The target was a histidine phosphatase family protein from Nocardioidaceae, with this sequence: MTLFLVRHGRPLVDPTRPAAEWELDPTAYDDVWALRVSGRLPELAAWFCSPEPKATQTAQLLTDAGVGILDELREQERDTGWHADFEDCVRRAFADPDTAAAPGWEPIAATRDRLLPAVRRVLDVHGDQDVVLVGHGTAWTLLVAELTGRPPDLARWAEMAMPDVLVVP

The starting binder was this nanobody, numbered sequentially along its chain: QVQLQESGGGLVQAGGSLRLSCAASGYTHKRQAKAWYRQAPGKEREFVAAISRLPDTKYADSVKGRFTISRDNAKNTVYLQMNSLKPEDTAVYYCAAFDVTTFGIEAYWGQGTQVTVSS

This is the structural model for those sequences.
């Protein structure tokens, strides 16, 4: 059984709405299709995704299988404002998990506390299957760290493409 | 990459009006979401107004009811109508378009246009 973590494709930015409501950019459809046909994802798997439209729309392009939507897979909650120091805010969130790194952000510990139990339940139920989860870069960086017992890989976070795949054996 | 050019700034008495324009050119979608930000000396750049592709609009609380954002898709231009101007509205006003990167949202800015509101 192998866990595949897919970061959604490039969203269409809408500064009038929270980032959680953004949709997959139609110009990104070809990149998502390239991932689908790449051979990097399992042919048979249990599929789940974040409720955010960019993630559900990415999942819909990646598979004809049924996809379960799990609210717990949503990204770290953040305000929608532009931050000149966004990367530093993310780095601070991981460095001090119990503290909000910026006004309007949830502490990364809150993200962990909803995300990790939900993923563990999915893995328990589907223990003999490959599992694909479609979601978000910060959430996946956190999840890999928790599942492997290793520090969060912020270099990998910074290099993660849209879409991208992380594999947890 | 989009290129943005603001115009329409100037000096105006308190209570007056100005209309800012933001012309977009280069690699762009004519309904691409745009925003206005402003920056006073010694302060951080702050959000003023935004218009989406749909279009929906959003305003900072400090300007609601006084400022109106609009778009002319044929001219690929976004406007900011500023009424009932106050001295605290004095700033350089920037038009922005946005792209999503690994680091979050990257903003693409015009050169800015100065608005000065005298008492």
């Amino acid at each position: 059984m192998t866990l595949f973590l897919v970061r959604h494709g490039r969203p269409l930015v809408d500064p009038t709405r929270p980032a959680a409501e953004w949709e997959l950019d139609p110009t990104a459809y070809d990149d998502v299709w390239a991932l689908r046909v790449s051979g990097r994802l399992p042919e048979l798997a249990a599929w789940f995704c974040s409720p955010e439209p960019k993630a559900t729309q990415t999942a819909q392009l990646l598979t004809d299988a049924g996809v379960g939507i799990l609210d717990e897979l949503r990204e770290q909650e953040r305000d929608t404002g532009w931050h000149a120091d966004f990367e530093d805010c993310v780095r601070r969130a991981f460095a001090d998990p119990d503290t909000a790194a910026a006004p309007g952000w949830e502490p990364i510990a809150a993200t962990r506390d909803r995300l990790l139990p939900a993923v563990r339940r999915v893995l328990d139920v589907h223990g003999d299957q490959d599992v694909v989860l479609v979601g978000h870069g910060t959430a996946w960086t956190l999840l890999v760290a928790e599942l492997t017992g290793r520090p969060p890989d912020l270099a990998r976070w910074a290099e993660m493409a849209m879409p991208d795949v992380l594999v947890v054996p | 990459q989009v290129q943005l050019q603001e115009s329409g700034g100037g000096l105006v008495q308190a209570g007056g009006s100005l209309r800012l324009s933001c012309a977009a050119s280069g690699y762009t979608h004519k309904r691409q979401a745009k925003a206005w930000y402003r920056q006073a000396p010694g302060k951080e750049r702050e959000f003023v107004a935004a218009i989406s592709r749909l279009p929906d609009t959003k305003y900072a609380d400090s300007v609601k009811g006084r400022f109106t954002i609009s778009r002319d898709n044929a001219k690929n231009t976004v406007y900011l109508q500023m009424n009932s101007l106050k001295p605290e509205d004095t700033a350089v006003y920037y038009c922005a378009a946005f792209d999503v990167t690994t680091f979050g949202i990257e903003a693409y800015w015009g050169q800015g246009t100065q608005v000065t509101v005298s008492s």

No experiment stands behind these structures or binding outcomes; all were computed.

Carrying alanine 50 to aspartate and alanine 107 to methionine, the first variant formed a weaker predicted interaction than the starting design. Ala50 in CDR2 had rested on the target's Pro15, and Ala107 in CDR3 on its Trp82. The variant could not be placed reliably, though a charge would plausibly sit badly against a nonpolar proline ring.

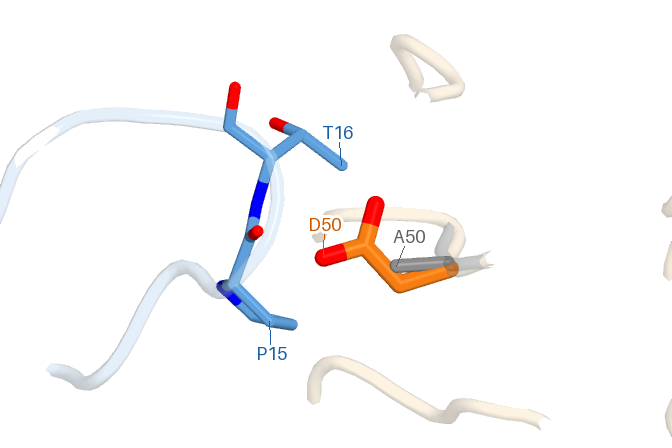
Alanine 50 to aspartate, overlaid on the earlier pose near target Pro15 and Thr16, with the old side chain gray, the new orange and the target blue. Throughout, dashed lines are the polar contacts of just the one model drawn; only those that persist from model to model count as bonds in the text.

Isoleucine 51 to valine with lysine 58 to tyrosine gave a predicted loss in affinity against the start. In CDR2, Lys58 had lain against the target's Thr16, which Ile51 only grazed. No dependable pose emerged, so the cause stayed open.

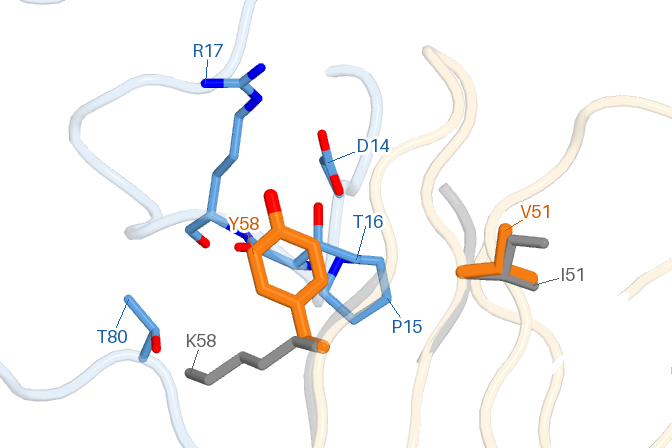
Lysine 58 to tyrosine and isoleucine 51 to valine, overlaid on the earlier pose around target Thr16.

The variant with serine 52 to glycine and leucine 54 to phenylalanine was expected to bind worse, leaving the start as the running best. Ser52 had contacted target Thr16, while Leu54 skimmed target Asp14 and Arg17. Glycine may have removed support or loosened CDR2, but the new pose was too uncertain to tell.

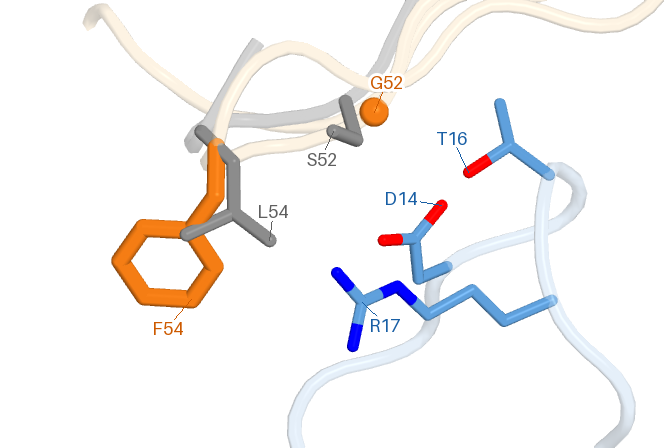
Serine 52 to glycine and leucine 54 to phenylalanine, near target Asp14, Thr16 and Arg17.

With threonine 101 to serine and phenylalanine 103 to valine, both in CDR3, the modelled interaction was far stronger, and this became the running best. Phe103 had pressed against the target's Glu87, Trp157 and Ala158; valine kept the last two. Ser101 still brushed target Met162 but no longer Arg7. A compact hydrophobic group perhaps fitted better than a ring beside an acid, although neither swap was tested alone.

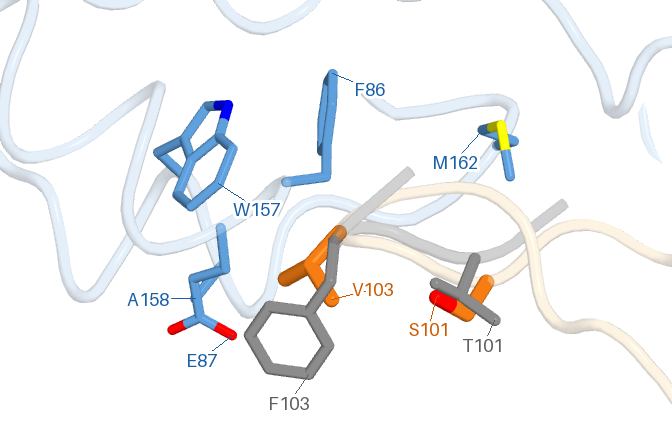
Phenylalanine 103 to valine and threonine 101 to serine, near target Glu87, Trp157, Ala158 and Met162.

Glutamine 32 to aspartate with isoleucine 105 to valine brought a gain in computed affinity, and both swaps joined the running best. Position 32 in CDR1 had no consistent target contact before or after. Ile105 had met the target's Trp22 and Trp82, whereas Val105 met its Val13 and Trp22, and the binder's Phe98 also lost a contact with Trp82. The shorter side chain may have seated CDR3 better, though an indirect effect of Asp32 remained possible.

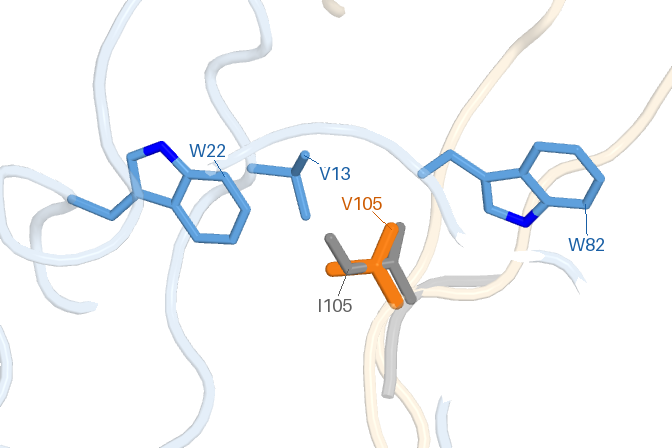
Isoleucine 105 to valine, among target Val13, Trp22 and Trp82.

The variant with aspartate 56 to lysine and phenylalanine 98 to alanine was predicted to bind far worse than the running best. Asp56 had formed a salt bridge with target Arg17, and lysine put two positive charges together. Ala98 touched target Trp82 instead of covering Val13 and Pro15. The pose shifted, bringing binder Arg31 near target Arg10. Repulsion and lost hydrophobic packing probably outweighed a new salt bridge from binder Arg53 to target Asp25.

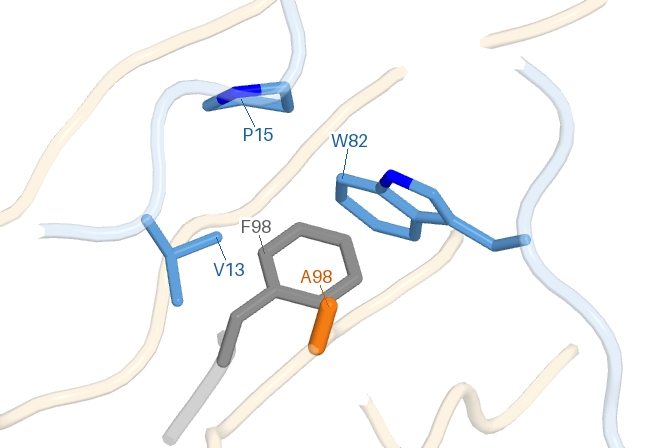
Phenylalanine 98 to alanine, with target Val13, Pro15 and Trp82.

Carrying arginine 53 to tyrosine and glutamate 106 to asparagine, the binder made a weaker predicted interaction than the running best. Tyr53 lay on target Leu12 as arginine had, and position 106, previously free, now grazed target Trp82. The binder's Phe98 and Val103 gained contacts with target Trp82 and Glu87, respectively, so the contacts did not explain the loss.

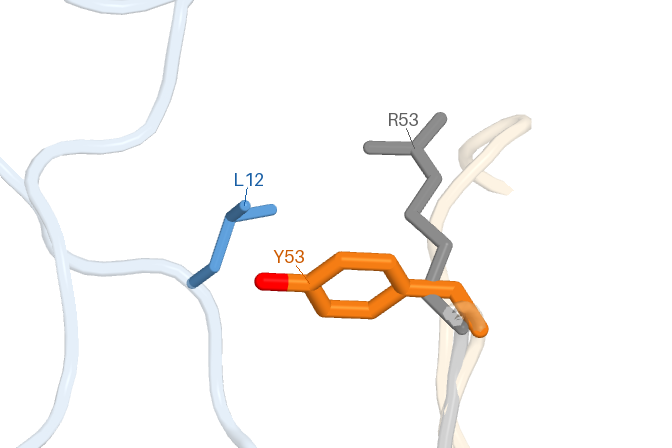
Arginine 53 to tyrosine, beside target Leu12.

For aspartate 56 to asparagine with aspartate 99 to serine, the prediction was a loss in affinity. Asn56 only skimmed the target's Asp14, Thr16 and Arg17, and Ser99 gave up a faint contact with its Arg10. Asparagine has roughly aspartate's shape without its charge, which pointed to the missing Arg17 salt bridge, though the second swap could have contributed.

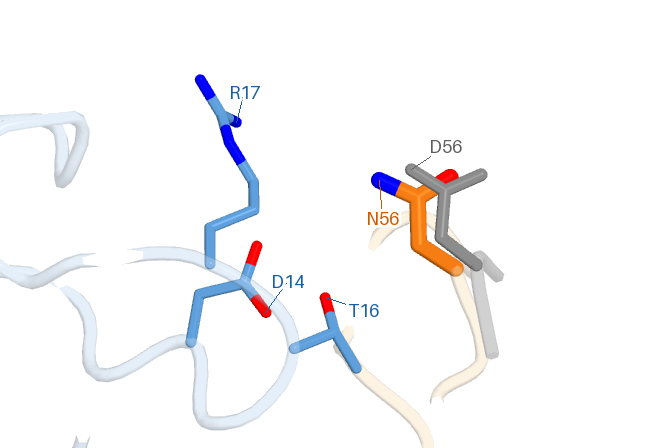
Aspartate 56 to asparagine, near target Asp14, Thr16 and Arg17.

The variant with alanine 50 to valine and isoleucine 51 to leucine was modelled as binding far worse. Val50 still met target Pro15, while Leu51 lost a light touch on target Thr16. The binder's Phe47 and Leu54 gained contacts, but its Ala33 left Pro15 and its Trp109 left target Trp82. Even modest extra bulk here may have disturbed how the nanobody sat.

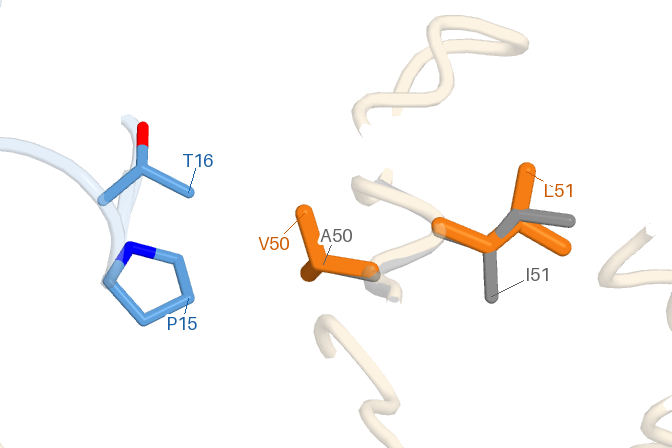
Alanine 50 to valine and isoleucine 51 to leucine near target Pro15 and Thr16, with the old binder overlaid on the new pose.

With alanine 50 to methionine and valine 103 to aspartate, the computed interaction was weaker than that of the running best. Met50 stayed on target Pro15, but Asp103 traded the target's Trp157 and Ala158 for salt bridges to its Arg7 and Arg78, close to its like-charged Glu75. In this shifted pose, binder Val100 lost target Pro11 and Met162. The new ion pairs apparently did not repay the lost packing.

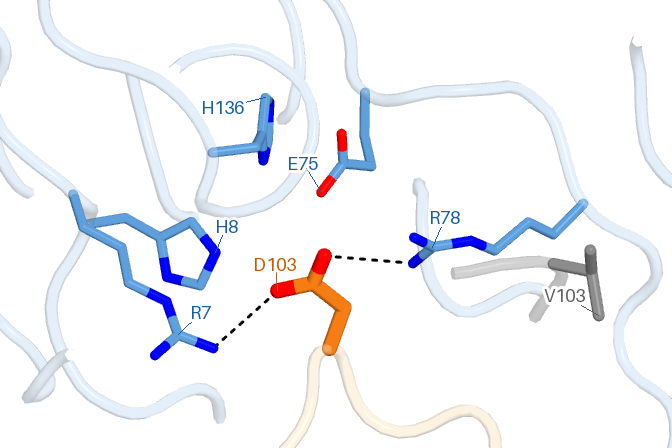
Valine 103 to aspartate near target Arg7, Glu75 and Arg78, with the old binder overlaid on the new pose.

Threonine 57 to isoleucine with aspartate 99 to asparagine lowered the predicted affinity. Position 57 grazed target Thr16 either way, while Asn99 lost the slight contact with target Arg10. The binder's Asp56 also came near the target's Asp14, so a poorer balance of charges was one possible cause.

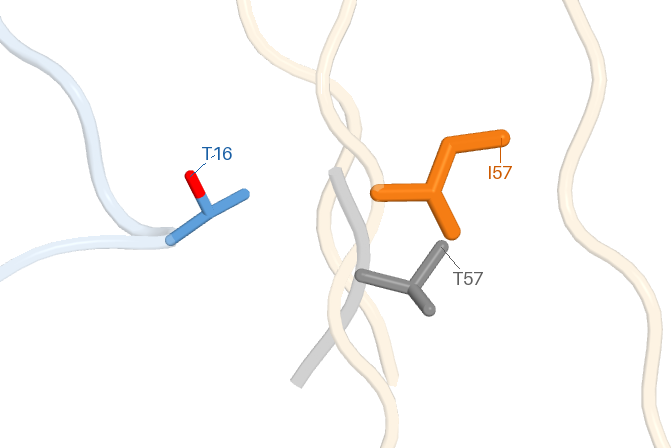
Threonine 57 to isoleucine, beside target Thr16.

The variant with aspartate 56 to arginine and glycine 104 to arginine was expected to bind worse. Gly104 had just reached target Phe86, and Arg104 formed a salt bridge with target Glu87. Arg56, however, lay against target Thr16 and Arg17, replacing attraction with like charge, and binder Thr102 lost target Glu159 and Met160. Those costs seemed to exceed the gain.

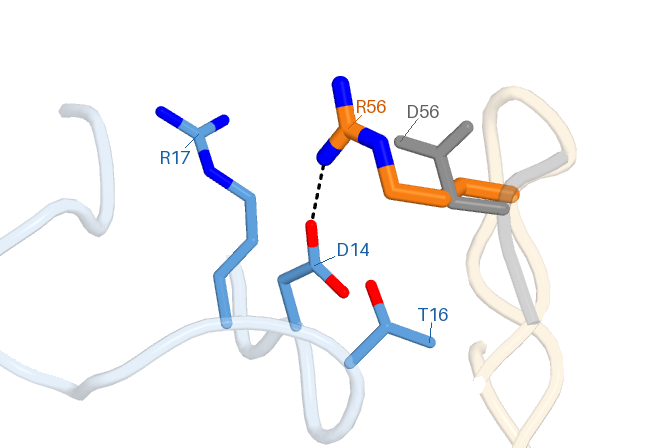
Aspartate 56 to arginine, near target Asp14, Thr16 and Arg17.

Carrying alanine 33 to tyrosine and valine 103 to leucine, the binder formed a far weaker predicted interaction. Ala33 in CDR1 had sat on target Pro15, and Val103 on target Trp157 and Ala158. Both swaps added bulk, which suggested crowding, but there was no trustworthy pose to check.

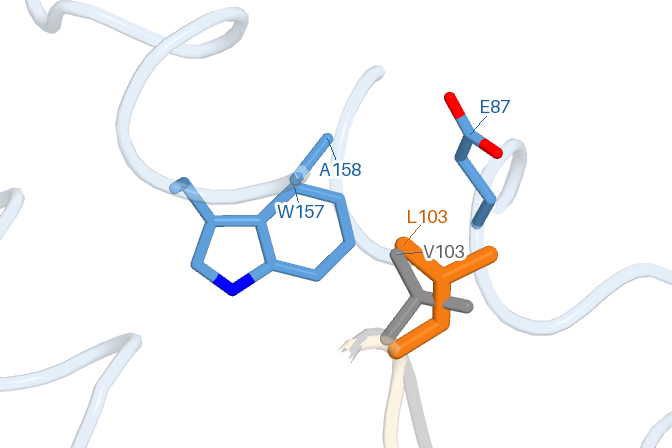
Valine 103 to leucine, with target Glu87, Trp157 and Ala158.

Aspartate 56 to tyrosine with aspartate 99 to glycine produced a loss in modelled affinity. Tyr56 leaned on target Arg17 without the salt bridge, and position 99 brushed target Val13 instead of Arg10. A ring was seemingly no substitute for the charge, and glycine may also have loosened CDR3.

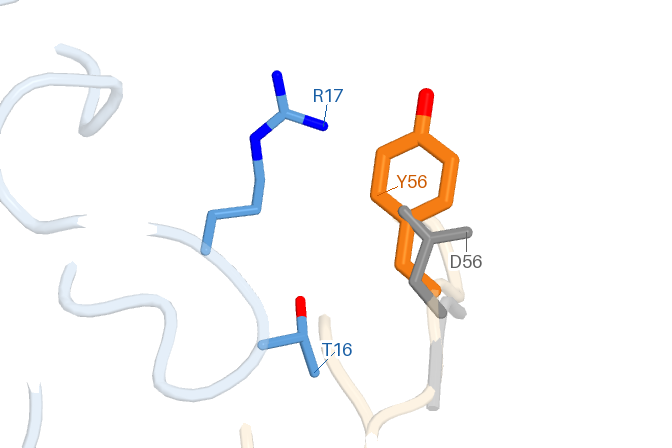
Aspartate 56 to tyrosine, near target Thr16 and Arg17.

The variant with valine 100 to tryptophan and serine 101 to tryptophan was predicted to bind far worse. Trp100 kept the target's Pro11 and Met162 and added its His8 and Trp22, while Trp101 lay on its Arg10. But binder Thr102 lost its hydrogen bond to the backbone of target Ala158, along with contacts to Glu159 and Met160. The large rings probably displaced a useful neighbor.

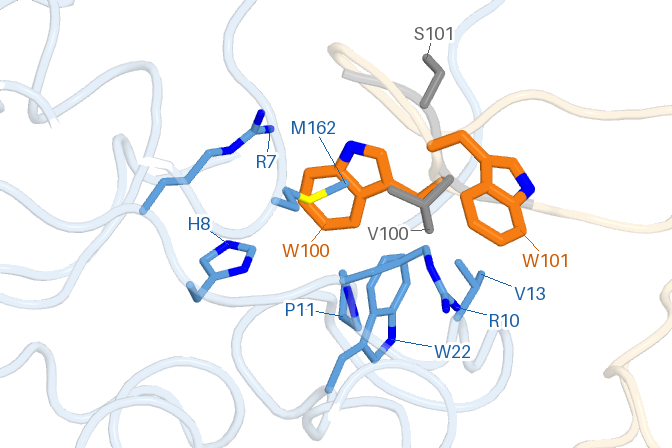
Valine 100 and serine 101 each to tryptophan, among target His8, Arg10, Pro11, Trp22 and Met162.

With aspartate 99 to threonine and valine 100 to glutamate, the computed interaction was far weaker than that of the running best. Thr99 grazed target Val13 in place of Arg10, and binder Thr102 lost target Glu159. Glu100 retained target Pro11 and Met162, but holding a charge against these nonpolar side chains was likely costly.

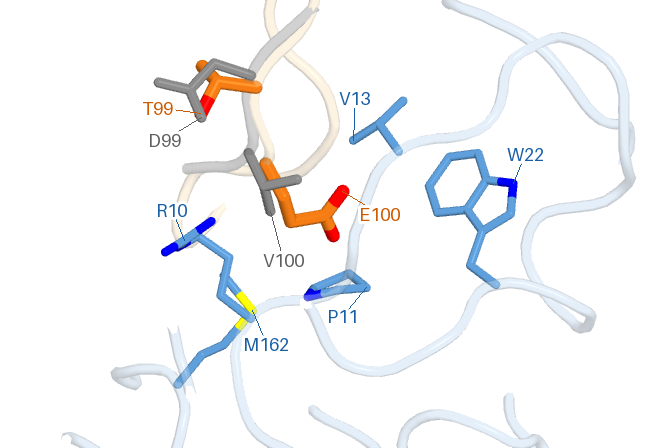
Valine 100 to glutamate and aspartate 99 to threonine, near target Arg10, Pro11, Val13 and Met162.

Arginine 53 to tyrosine with aspartate 56 to glycine gave a drop in predicted affinity. Tyr53 kept target Leu12, while Gly56 merely skimmed target Thr16. Binder Ser52 gained a hydrogen bond to target Asp14, and Val103 a contact with target Glu87, but these apparently did not make up for the Arg17 salt bridge.

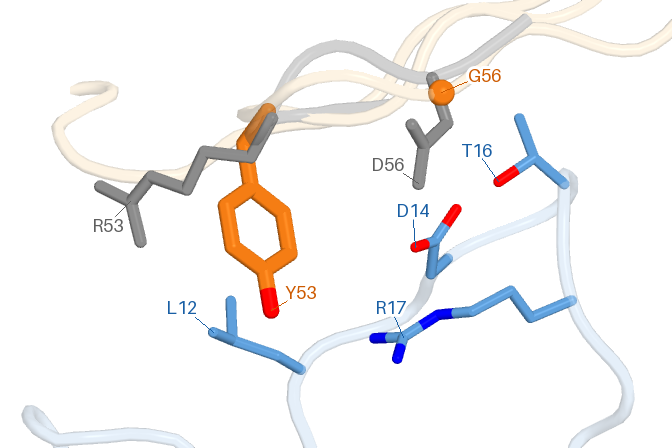
Arginine 53 to tyrosine and aspartate 56 to glycine, near target Leu12, Asp14, Thr16 and Arg17.

The variant with valine 100 to aspartate and valine 103 to leucine was expected to bind far worse. Val100 had covered target Pro11 and Met162, and Val103 target Trp157 and Ala158. With no reliable new pose, an ill-suited charge at the first site and crowding at the second were only inferences.

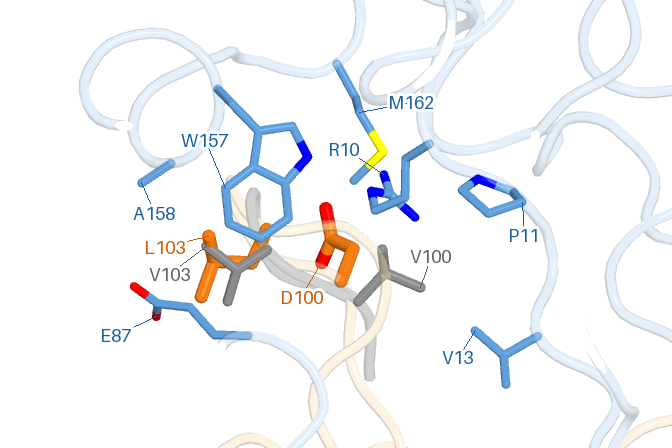
Valine 100 to aspartate and valine 103 to leucine, with target Pro11, Trp157, Ala158 and Met162.

The best design overall was therefore the fifth variant, carrying glutamine 32 to aspartate, threonine 101 to serine, phenylalanine 103 to valine and isoleucine 105 to valine. It was predicted to bind far better than the start, with moderate confidence in its interface.

Its sequence was: QVQLQESGGGLVQAGGSLRLSCAASGYTHKRDAKAWYRQAPGKEREFVAAISRLPDTKYADSVKGRFTISRDNAKNTVYLQMNSLKPEDTAVYYCAAFDVSTVGVEAYWGQGTQVTVSS

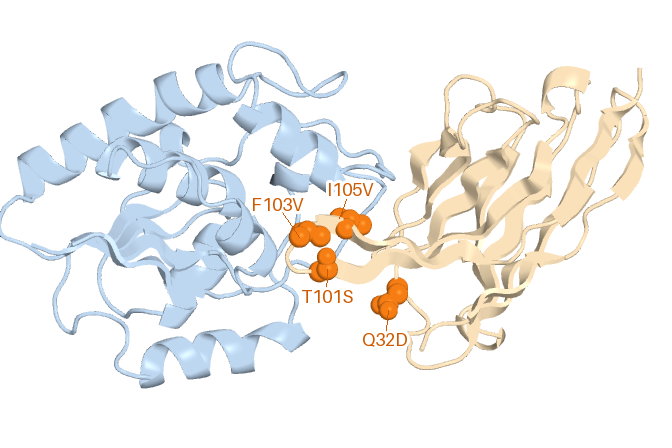
The final complex, with the target pale blue, the binder pale orange and the changed side chains as orange spheres.

Against this target, the predictions favored compact hydrophobic side chains in CDR3: Val100 on target Pro11 and Met162, Val103 on target Trp157 and Ala158, and Val105 on target Val13 and Trp22. Among them, binder Thr102 made hydrogen bonds to target Arg7 and Ala158, next to a small Ser101. The binder's Ala107 and Trp109 covered target Trp82.

Along the target's loop from Leu12 to Arg17, the predictions favored keeping the binder's small Ala33 and Ala50 and aromatic Phe98 around Pro15, its Ser52 and Lys58 on Thr16, its Arg53 on Leu12, and its negative Asp56 opposite Arg17. They disfavored variants with extra bulk at binder positions 33, 50, 100, 101 or 103, an acid at 50, 100 or 103, or the loss of aspartate at 56 or 99, even when new contacts appeared. Because the swaps always came in pairs, each of these single-position preferences remained an inference.